Researcher: The target is a NIPSNAP domain-containing protein from Deinococci.

Target sequence: MVVVRDVFQLHFGKTRDALALMKEGLAIEQRMGYPLSRVMVDVAGPYYTLVNESHFESLADFEASLARMGQDGDWRAWYARFVPLVREGRREIYRVVEV

Starting binder: GFDYKKKIFKLAGGNEEKYQMMLRFFEDVLKELEKENVKLSEKIEEKLIEKIAELVPEFLKERKKGNLDTHEKLDEIFEKLIKFVLKEVKKEN

Structure prediction before any mutation:
Amino acid sequence: MVVVRDVFQLHFGKTRDALALMKEGLAIEQRMGYPLSRVMVDVAGPYYTLVNESHFESLADFEASLARMGQDGDWRAWYARFVPLVREGRREIYRVVEV
Amino acid sequence: GFDYKKKIFKLAGGNEEKYQMMLRFFEDVLKELEKENVKLSEKIEEKLIEKIAELVPEFLKERKKGNLDTHEKLDEIFEKLIKFVLKEVKKEN
Repeated sequence: MVVVRDVFQLHFGKTRDALALMKEGLAIEQRMGYPLSRVMVDVAGPYYTLVNESHFESLADFEASLARMGQDGDWRAWYARFVPLVREGRREIYRVVEV
Repeated sequence: GFDYKKKIFKLAGGNEEKYQMMLRFFEDVLKELEKENVKLSEKIEEKLIEKIAELVPEFLKERKKGNLDTHEKLDEIFEKLIKFVLKEVKKEN
């Protein structure tokens, strides 16, 4: 089990638009049969942050999801609308550890 | 010419967090106005930087209190900056 967090620093003034687009993105994920992402915003830490957290059985499954989404027309249209809202972003990938 | 990064750096007074916040506001205001085909004169850019320097420290103080909705407050500041700049542009025209 891996957790993928896409951490986006939004351009100021864009949170409402970004959240609306994330709702559309979740609908695309659901149509493609992927587990729905969790969407979060900062309470503290780097300001004006939007986090999209998703879960996969393995890193290979995540990489396959990227390849499949990248070929989907709805996903590409969504991505083109989302990218301009983001000032910068990074990806964090974690392994879930049972404790 | 006019080097807004140098001016913002000076007004931030060695505070990296303040510098980055002021820079983000300045660049995002310019980006939003570019979408409306509004280009600022050097004089208005300087006024914008001064207005940002007025508003950002208050946000940073309020944030330290721990009960601030940061997205809402930053949206309020952004809207104030856009309104301020558009008023200054109207005065020039």

Modeller: Every structure and binding effect discussed here is computed rather than measured.

Researcher: Assume T70K+F78T is introduced into the binder. Is binding predicted to drop?

Modeller: Yes, it is predicted to drop sharply. On the binder's fourth helix, Thr70 hydrogen-bonds to target Asp42, and Phe78 rests against target Phe12 and Gly13. The substitutions add a long, charged side chain and remove an aromatic ring. The design cannot be placed reliably on the target, and either change could be responsible.

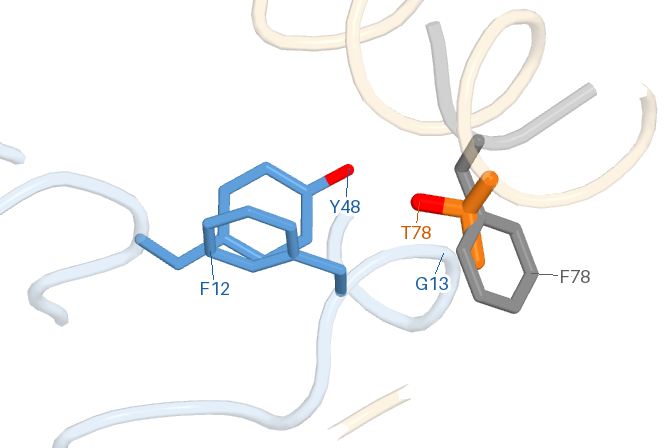
F78T near target Phe12, Gly13 and Tyr48, with the old side chain gray, the new one orange and target residues blue. In every panel, a dashed line is a polar contact in that particular model; the text goes by what most predictions agree on, which may be fewer bonds.

Researcher: What would you expect from D75Y+F78Y?

Modeller: Expect much weaker binding. Binder Asp75 touches and hydrogen-bonds to target Tyr48. Tyrosine there needs far more room, while tyrosine at binder position 78 adds a hydroxyl to a largely nonpolar contact. Crowding is plausible, but there is no dependable bound structure to confirm it.

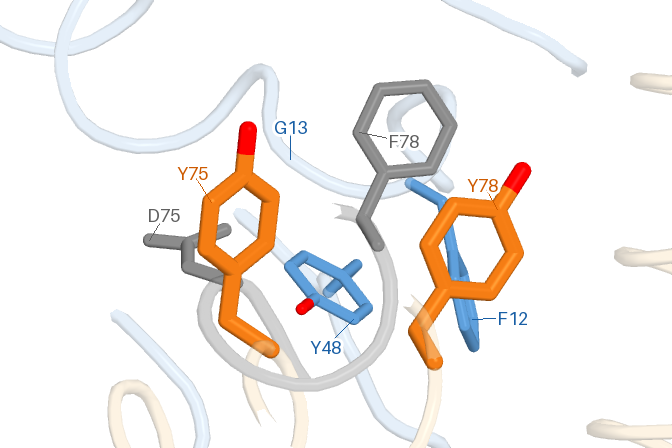
D75Y+F78Y near target Phe12, Gly13 and Tyr48.

Researcher: How does E32I+L60A compare with the current lead, still the starting binder?

Modeller: Its predicted affinity falls short. Binder Glu32, on the second helix, forms a salt bridge with target Lys14, and binder Leu60, on the third, leans against target Tyr47. Isoleucine cannot pair with a charge and alanine has little reach, so both contacts may suffer, though the new arrangement is uncertain.

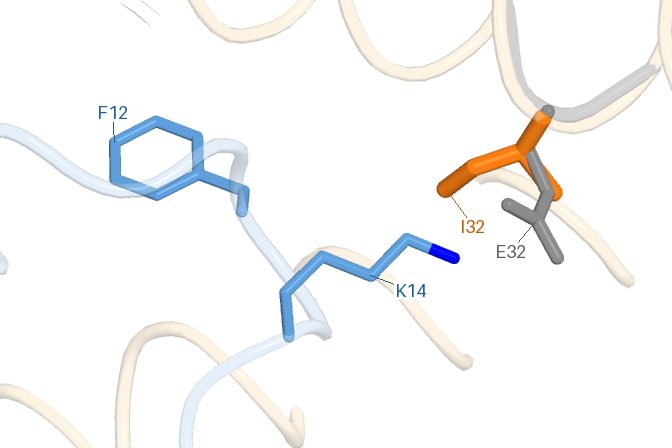
E32I laid onto the earlier design's pose, near target Phe12 and Lys14.

Researcher: Classify R24N+F78L as affinity-enhancing, affinity-reducing or neutral.

Modeller: Strongly affinity-reducing, by prediction. Binder Arg24 hydrogen-bonds to the target backbone at Leu10 and Tyr47 and lies against target Phe12 and Arg87. Asparagine is shorter, and leucine lacks the flat face of binder Phe78. No clear binding mode emerges, and the two effects cannot be separated.

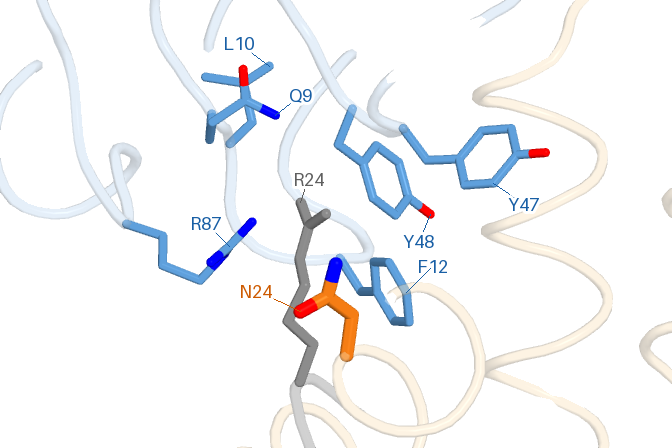
R24N near target Leu10, Phe12, Tyr47 and Arg87.

Researcher: Suppose E72D is introduced alone. Is binding predicted to drop?

Modeller: Yes, predicted binding drops, and the binder's placement becomes uncertain. Binder Glu72 has no lasting contact with the target, so the contacts do not explain this. Aspartate keeps the charge but favors helices less than glutamate does, which might unsettle the fourth helix.

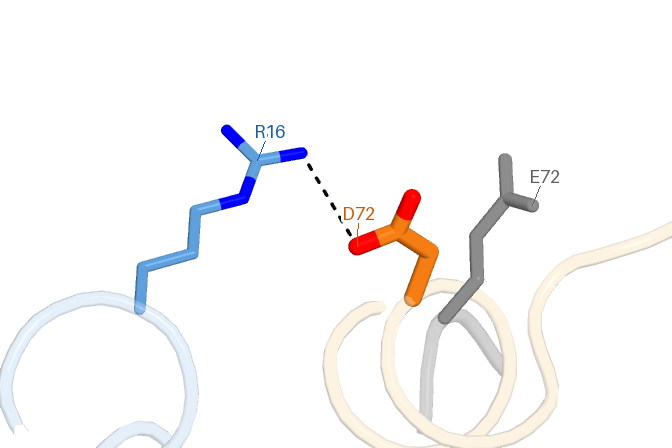
E72D near target Arg16.

Researcher: What would you expect if L23F+F59L were applied?

Modeller: Expect weaker binding. Binder position 23 makes no sustained target contact with either side chain. Binder Phe59 touches target Tyr47, and leucine loses that contact. Binder Arg63 also trades its hydrogen bond to target Tyr47 for a salt bridge with target Asp42 and a bond to the Gly45 backbone. Poorer enclosure of the target tyrosine may outweigh those gains.

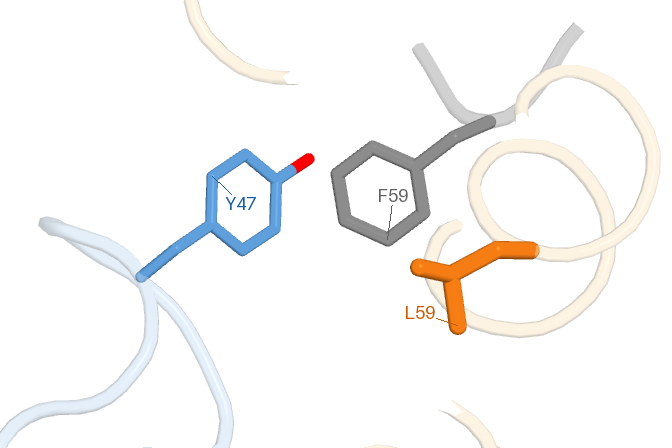
F59L near target Tyr47.

Researcher: How does R24G+H71Q compare with the current lead?

Modeller: It far outperforms it in predicted affinity and becomes the current lead. Binder Gln71 keeps the histidine's hydrogen bonds to target Thr15 and Asp42 and its contacts with Val41 and Tyr48, while adding a bond to the target's Thr49 backbone. Binder Leu68 and Thr70 now engage target Val43.

Binder Gly24 only grazes target Phe12. It gives up the arginine's hydrogen bonds, but also removes a positive charge beside target Arg87. Relief of that repulsion and glutamine's flexible amide, both a donor and an acceptor, may each help. Neither substitution can be credited alone.

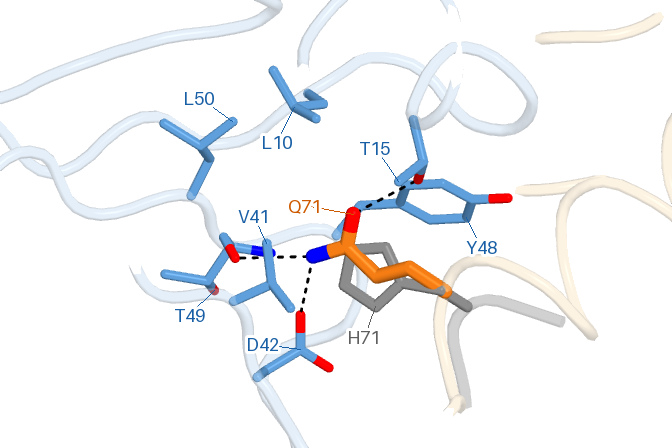
H71Q near target Thr15, Val41, Asp42, Tyr48 and Thr49.

Researcher: Classify G24R+E76D, made on this new lead.

Modeller: It is predicted to be strongly affinity-reducing, with no trustworthy bound arrangement. Restoring binder Arg24 may bring back crowding and repulsion near target Arg87. Binder Glu76 has no regular target partner, but aspartate could weaken its helix, so the arginine is not necessarily the whole cause.

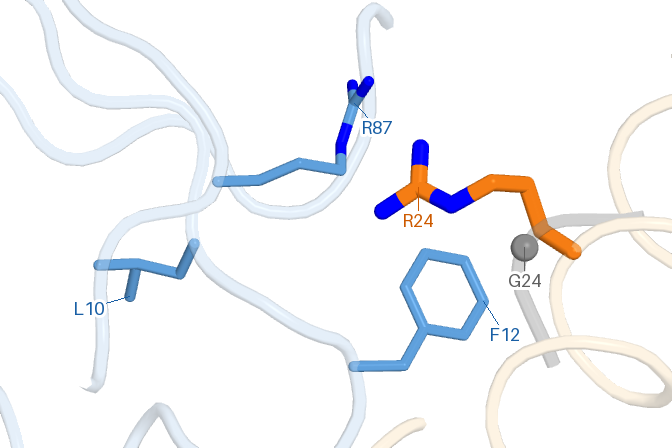
G24R near target Leu10, Phe12 and Arg87.

Researcher: Assume G24M+F25Y is introduced. Does predicted binding drop?

Modeller: Yes, steeply. Binder Phe25 sits against target Phe12, which binder Gly24 just brushes. Methionine adds bulk without charge, and tyrosine adds a hydroxyl that is costly to bury without a partner. Space around that target ring may be tight, although the modelled complex is too uncertain to show it.

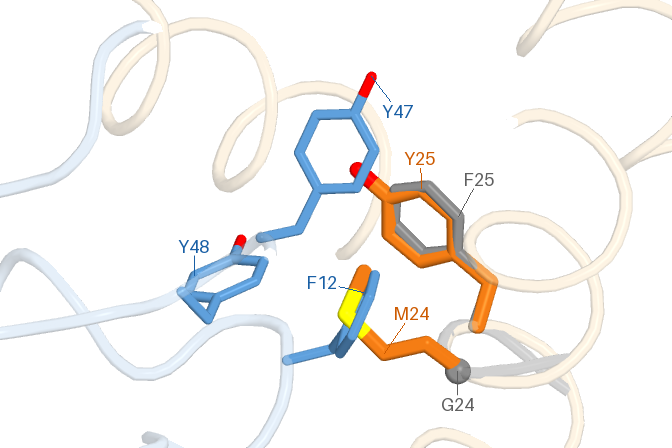
G24M+F25Y laid onto the earlier design's pose, near target Phe12, Tyr47 and Tyr48.

Researcher: What would you expect from D28S+Q71F?

Modeller: Expect weaker binding. Serine keeps binder Asp28's contacts with target Phe12 but loses those with His11. Binder Phe71 touches target Thr15 and Leu19, yet its ring cannot supply glutamine's hydrogen bonds. The contacts with target Val43 also disappear. Nonpolar bulk seems a poor exchange for these polar links.

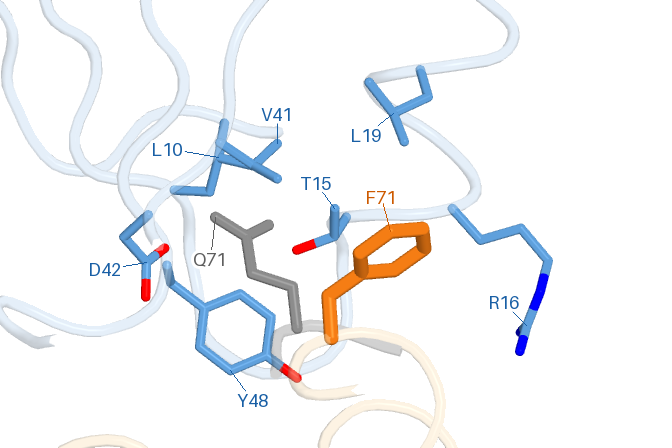
Q71F near target Thr15, Leu19, Val41, Asp42 and Tyr48.

Researcher: How does R63Y compare with the current lead?

Modeller: It falls far short in predicted affinity. Binder Arg63 hydrogen-bonds to target Tyr47. Tyrosine instead lies against target Ala44 and Tyr47 and bonds to the Gly45 backbone. As the only substitution, it suggests that arginine's bond, flexibility or positive charge is worth more than the added contacts.

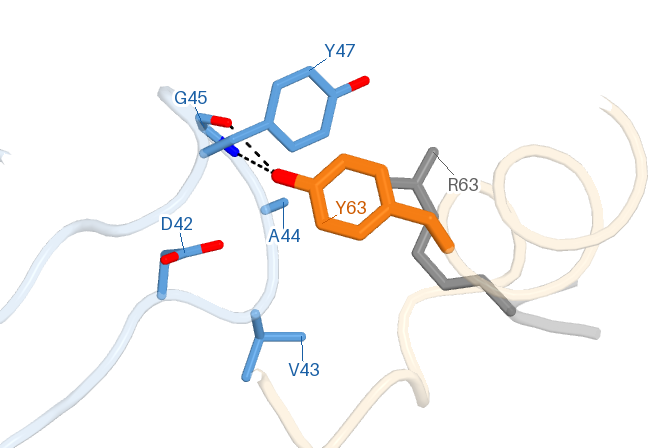
R63Y near target Ala44, Gly45 and Tyr47.

Researcher: How would you classify T70V+E79D?

Modeller: Strongly affinity-reducing in the prediction. Binder Thr70 hydrogen-bonds to the backbone of target Val43. Valine is similar in size but has no hydroxyl, and retains only the contact with target Tyr47. Binder Leu68 also leaves target Val43, and binder Gln71 loses target Tyr48 and Thr49. A new salt bridge from binder Asp79 to target Arg16 apparently cannot compensate.

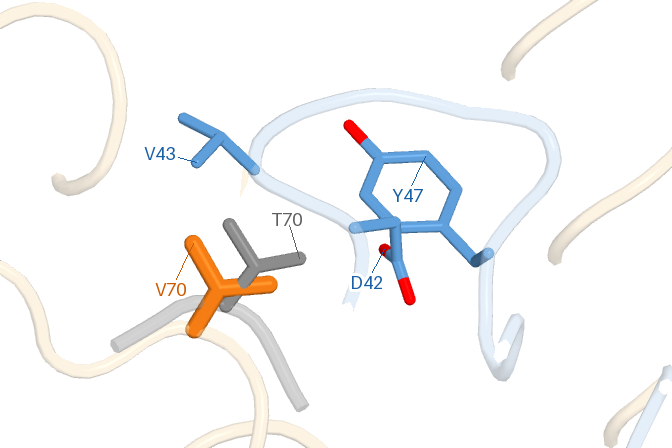
T70V near target Asp42, Val43 and Tyr47.

Researcher: Suppose E72I+F78Y is introduced. Is binding predicted to drop?

Modeller: Yes, a large drop is predicted. Binder Ile72 gains contacts with target Thr15 and Arg16, and binder Tyr78 still covers target Phe12 and Gly13. However, binder Lys31 loses target His11, while binder Leu68's contact and Thr70's hydrogen bond with target Val43 both vanish. The new side chains may shift how the whole binder sits.

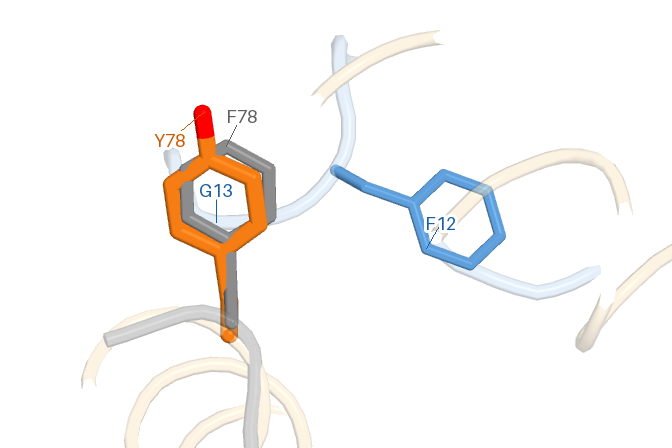
F78Y near target Phe12 and Gly13.

Researcher: What would you expect from T70Y alone?

Modeller: Expect much weaker binding. Binder Thr70 fits against target Val43 and Tyr47 while bonding to the Val43 backbone. Tyrosine also has a hydroxyl, but at the far end of a large ring. The design finds no reliable placement, which suggests, alongside the valine design, that this site wants something both small and polar.

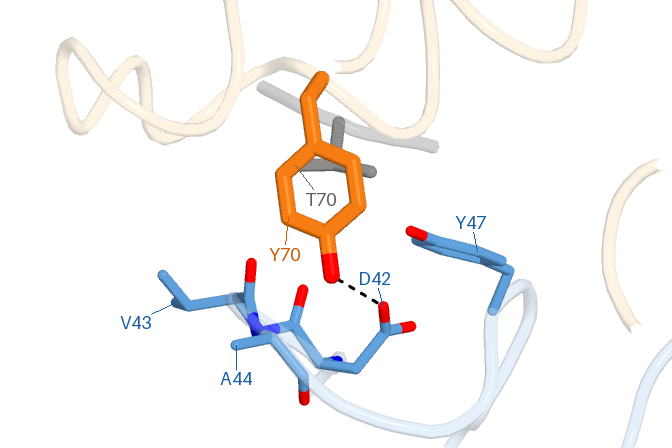
T70Y near target Asp42, Val43, Ala44 and Tyr47.

Researcher: How does F25I+E32M compare with the current lead?

Modeller: Its predicted affinity is far lower, and how it would dock is unclear. Branched isoleucine replaces the binder ring that meets target Phe12, and neutral methionine cannot keep the salt bridge to target Lys14. Both designs that remove binder Glu32 fare worse, though neither isolates it.

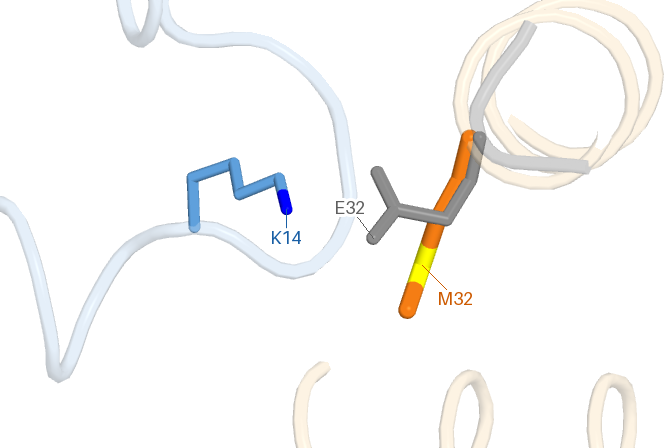
E32M laid onto the earlier design's pose, near target Lys14.

Researcher: Classify M21L as enhancing, reducing or neutral.

Modeller: It is predicted to be affinity-enhancing, and becomes the current lead. In the preceding lead, binder Met21 on the second helix touches only target Tyr47, whereas leucine reaches both Tyr47 and Phe12. Its branched, less flexible side chain probably fills the space between these target rings more snugly.

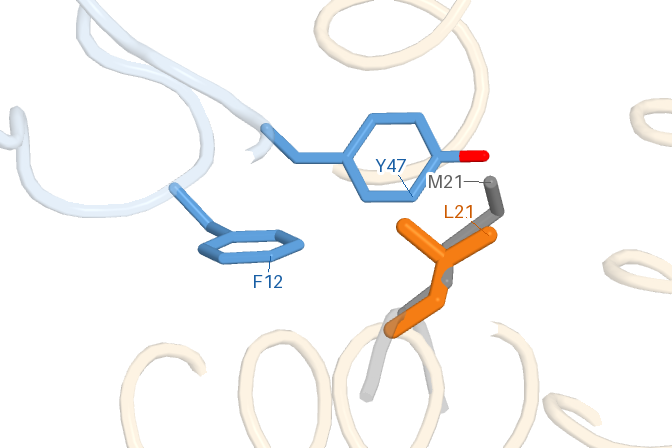
M21L near target Phe12 and Tyr47.

Researcher: Assume K31L+N93Q is added. Is binding predicted to drop?

Modeller: Yes, predicted binding drops greatly. Binder Lys31 lies along target His11, which leucine hardly reaches, and binder Asp75 loses a hydrogen bond to target Thr15. Binder position 93, at the chain's end, has no persistent target contact either way. Lysine's length may matter, but these modest changes do not fully explain so large a loss.

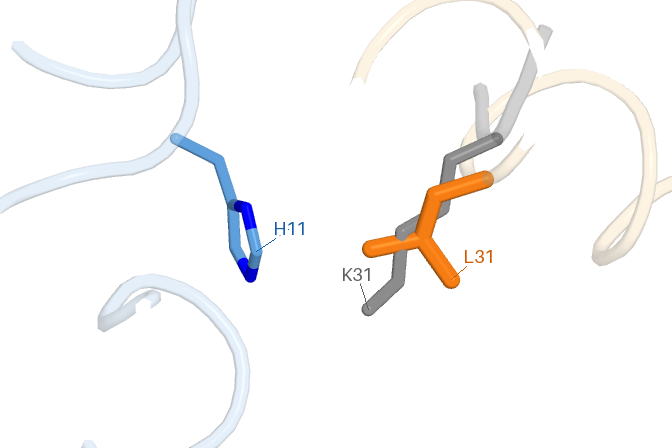
K31L near target His11.

Researcher: Which design is best overall?

Modeller: The one carrying M21L+R24G+H71Q, which is predicted to bind far better than the starting binder, with a confidently modelled interface.

Final sequence: GFDYKKKIFKLAGGNEEKYQLMLGFFEDVLKELEKENVKLSEKIEEKLIEKIAELVPEFLKERKKGNLDTQEKLDEIFEKLIKFVLKEVKKEN

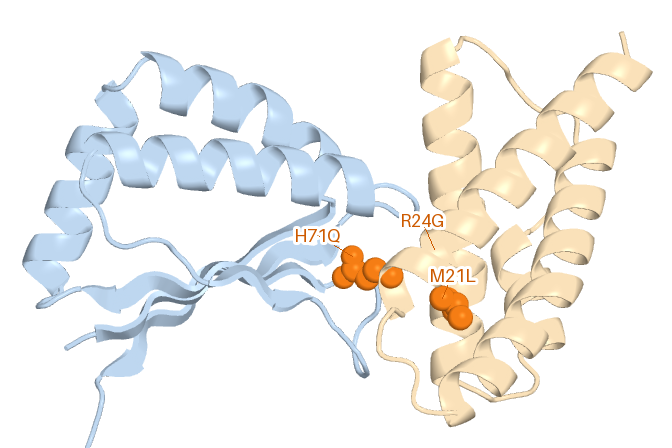
The final complex, with the target pale blue, the binder pale orange and the M21L+R24G+H71Q substitutions as orange spheres.

Researcher: What does this target want from a binder?

Modeller: The predictions favor close nonpolar cover for the target's Phe12, Tyr47 and Tyr48, supplied by binder Leu21, Phe25, Phe59, Leu74 and Phe78. Around that patch, they favor well-matched polar groups. Binder Glu17 and Arg63 bond to target Tyr47, binder Asp28 and Lys31 meet target His11, and binder Glu32 pairs with target Lys14.

On the binder's fourth helix, they favor a small hydroxyl-bearing Thr70 for the target's Val43 backbone, a Gln71 amide for target Thr15, Asp42 and Thr49, and a compact, acidic Asp75 for target Thr15 and Tyr48. Glycine is favored at binder position 24, though its benefit is never isolated.

The predictions argue against long side chains at binder position 24, aromatic rings at 63 or 70, and probably any of the tried replacements for Phe78. They also discourage gaining new contacts at the expense of the hold on target Val43 and Tyr47.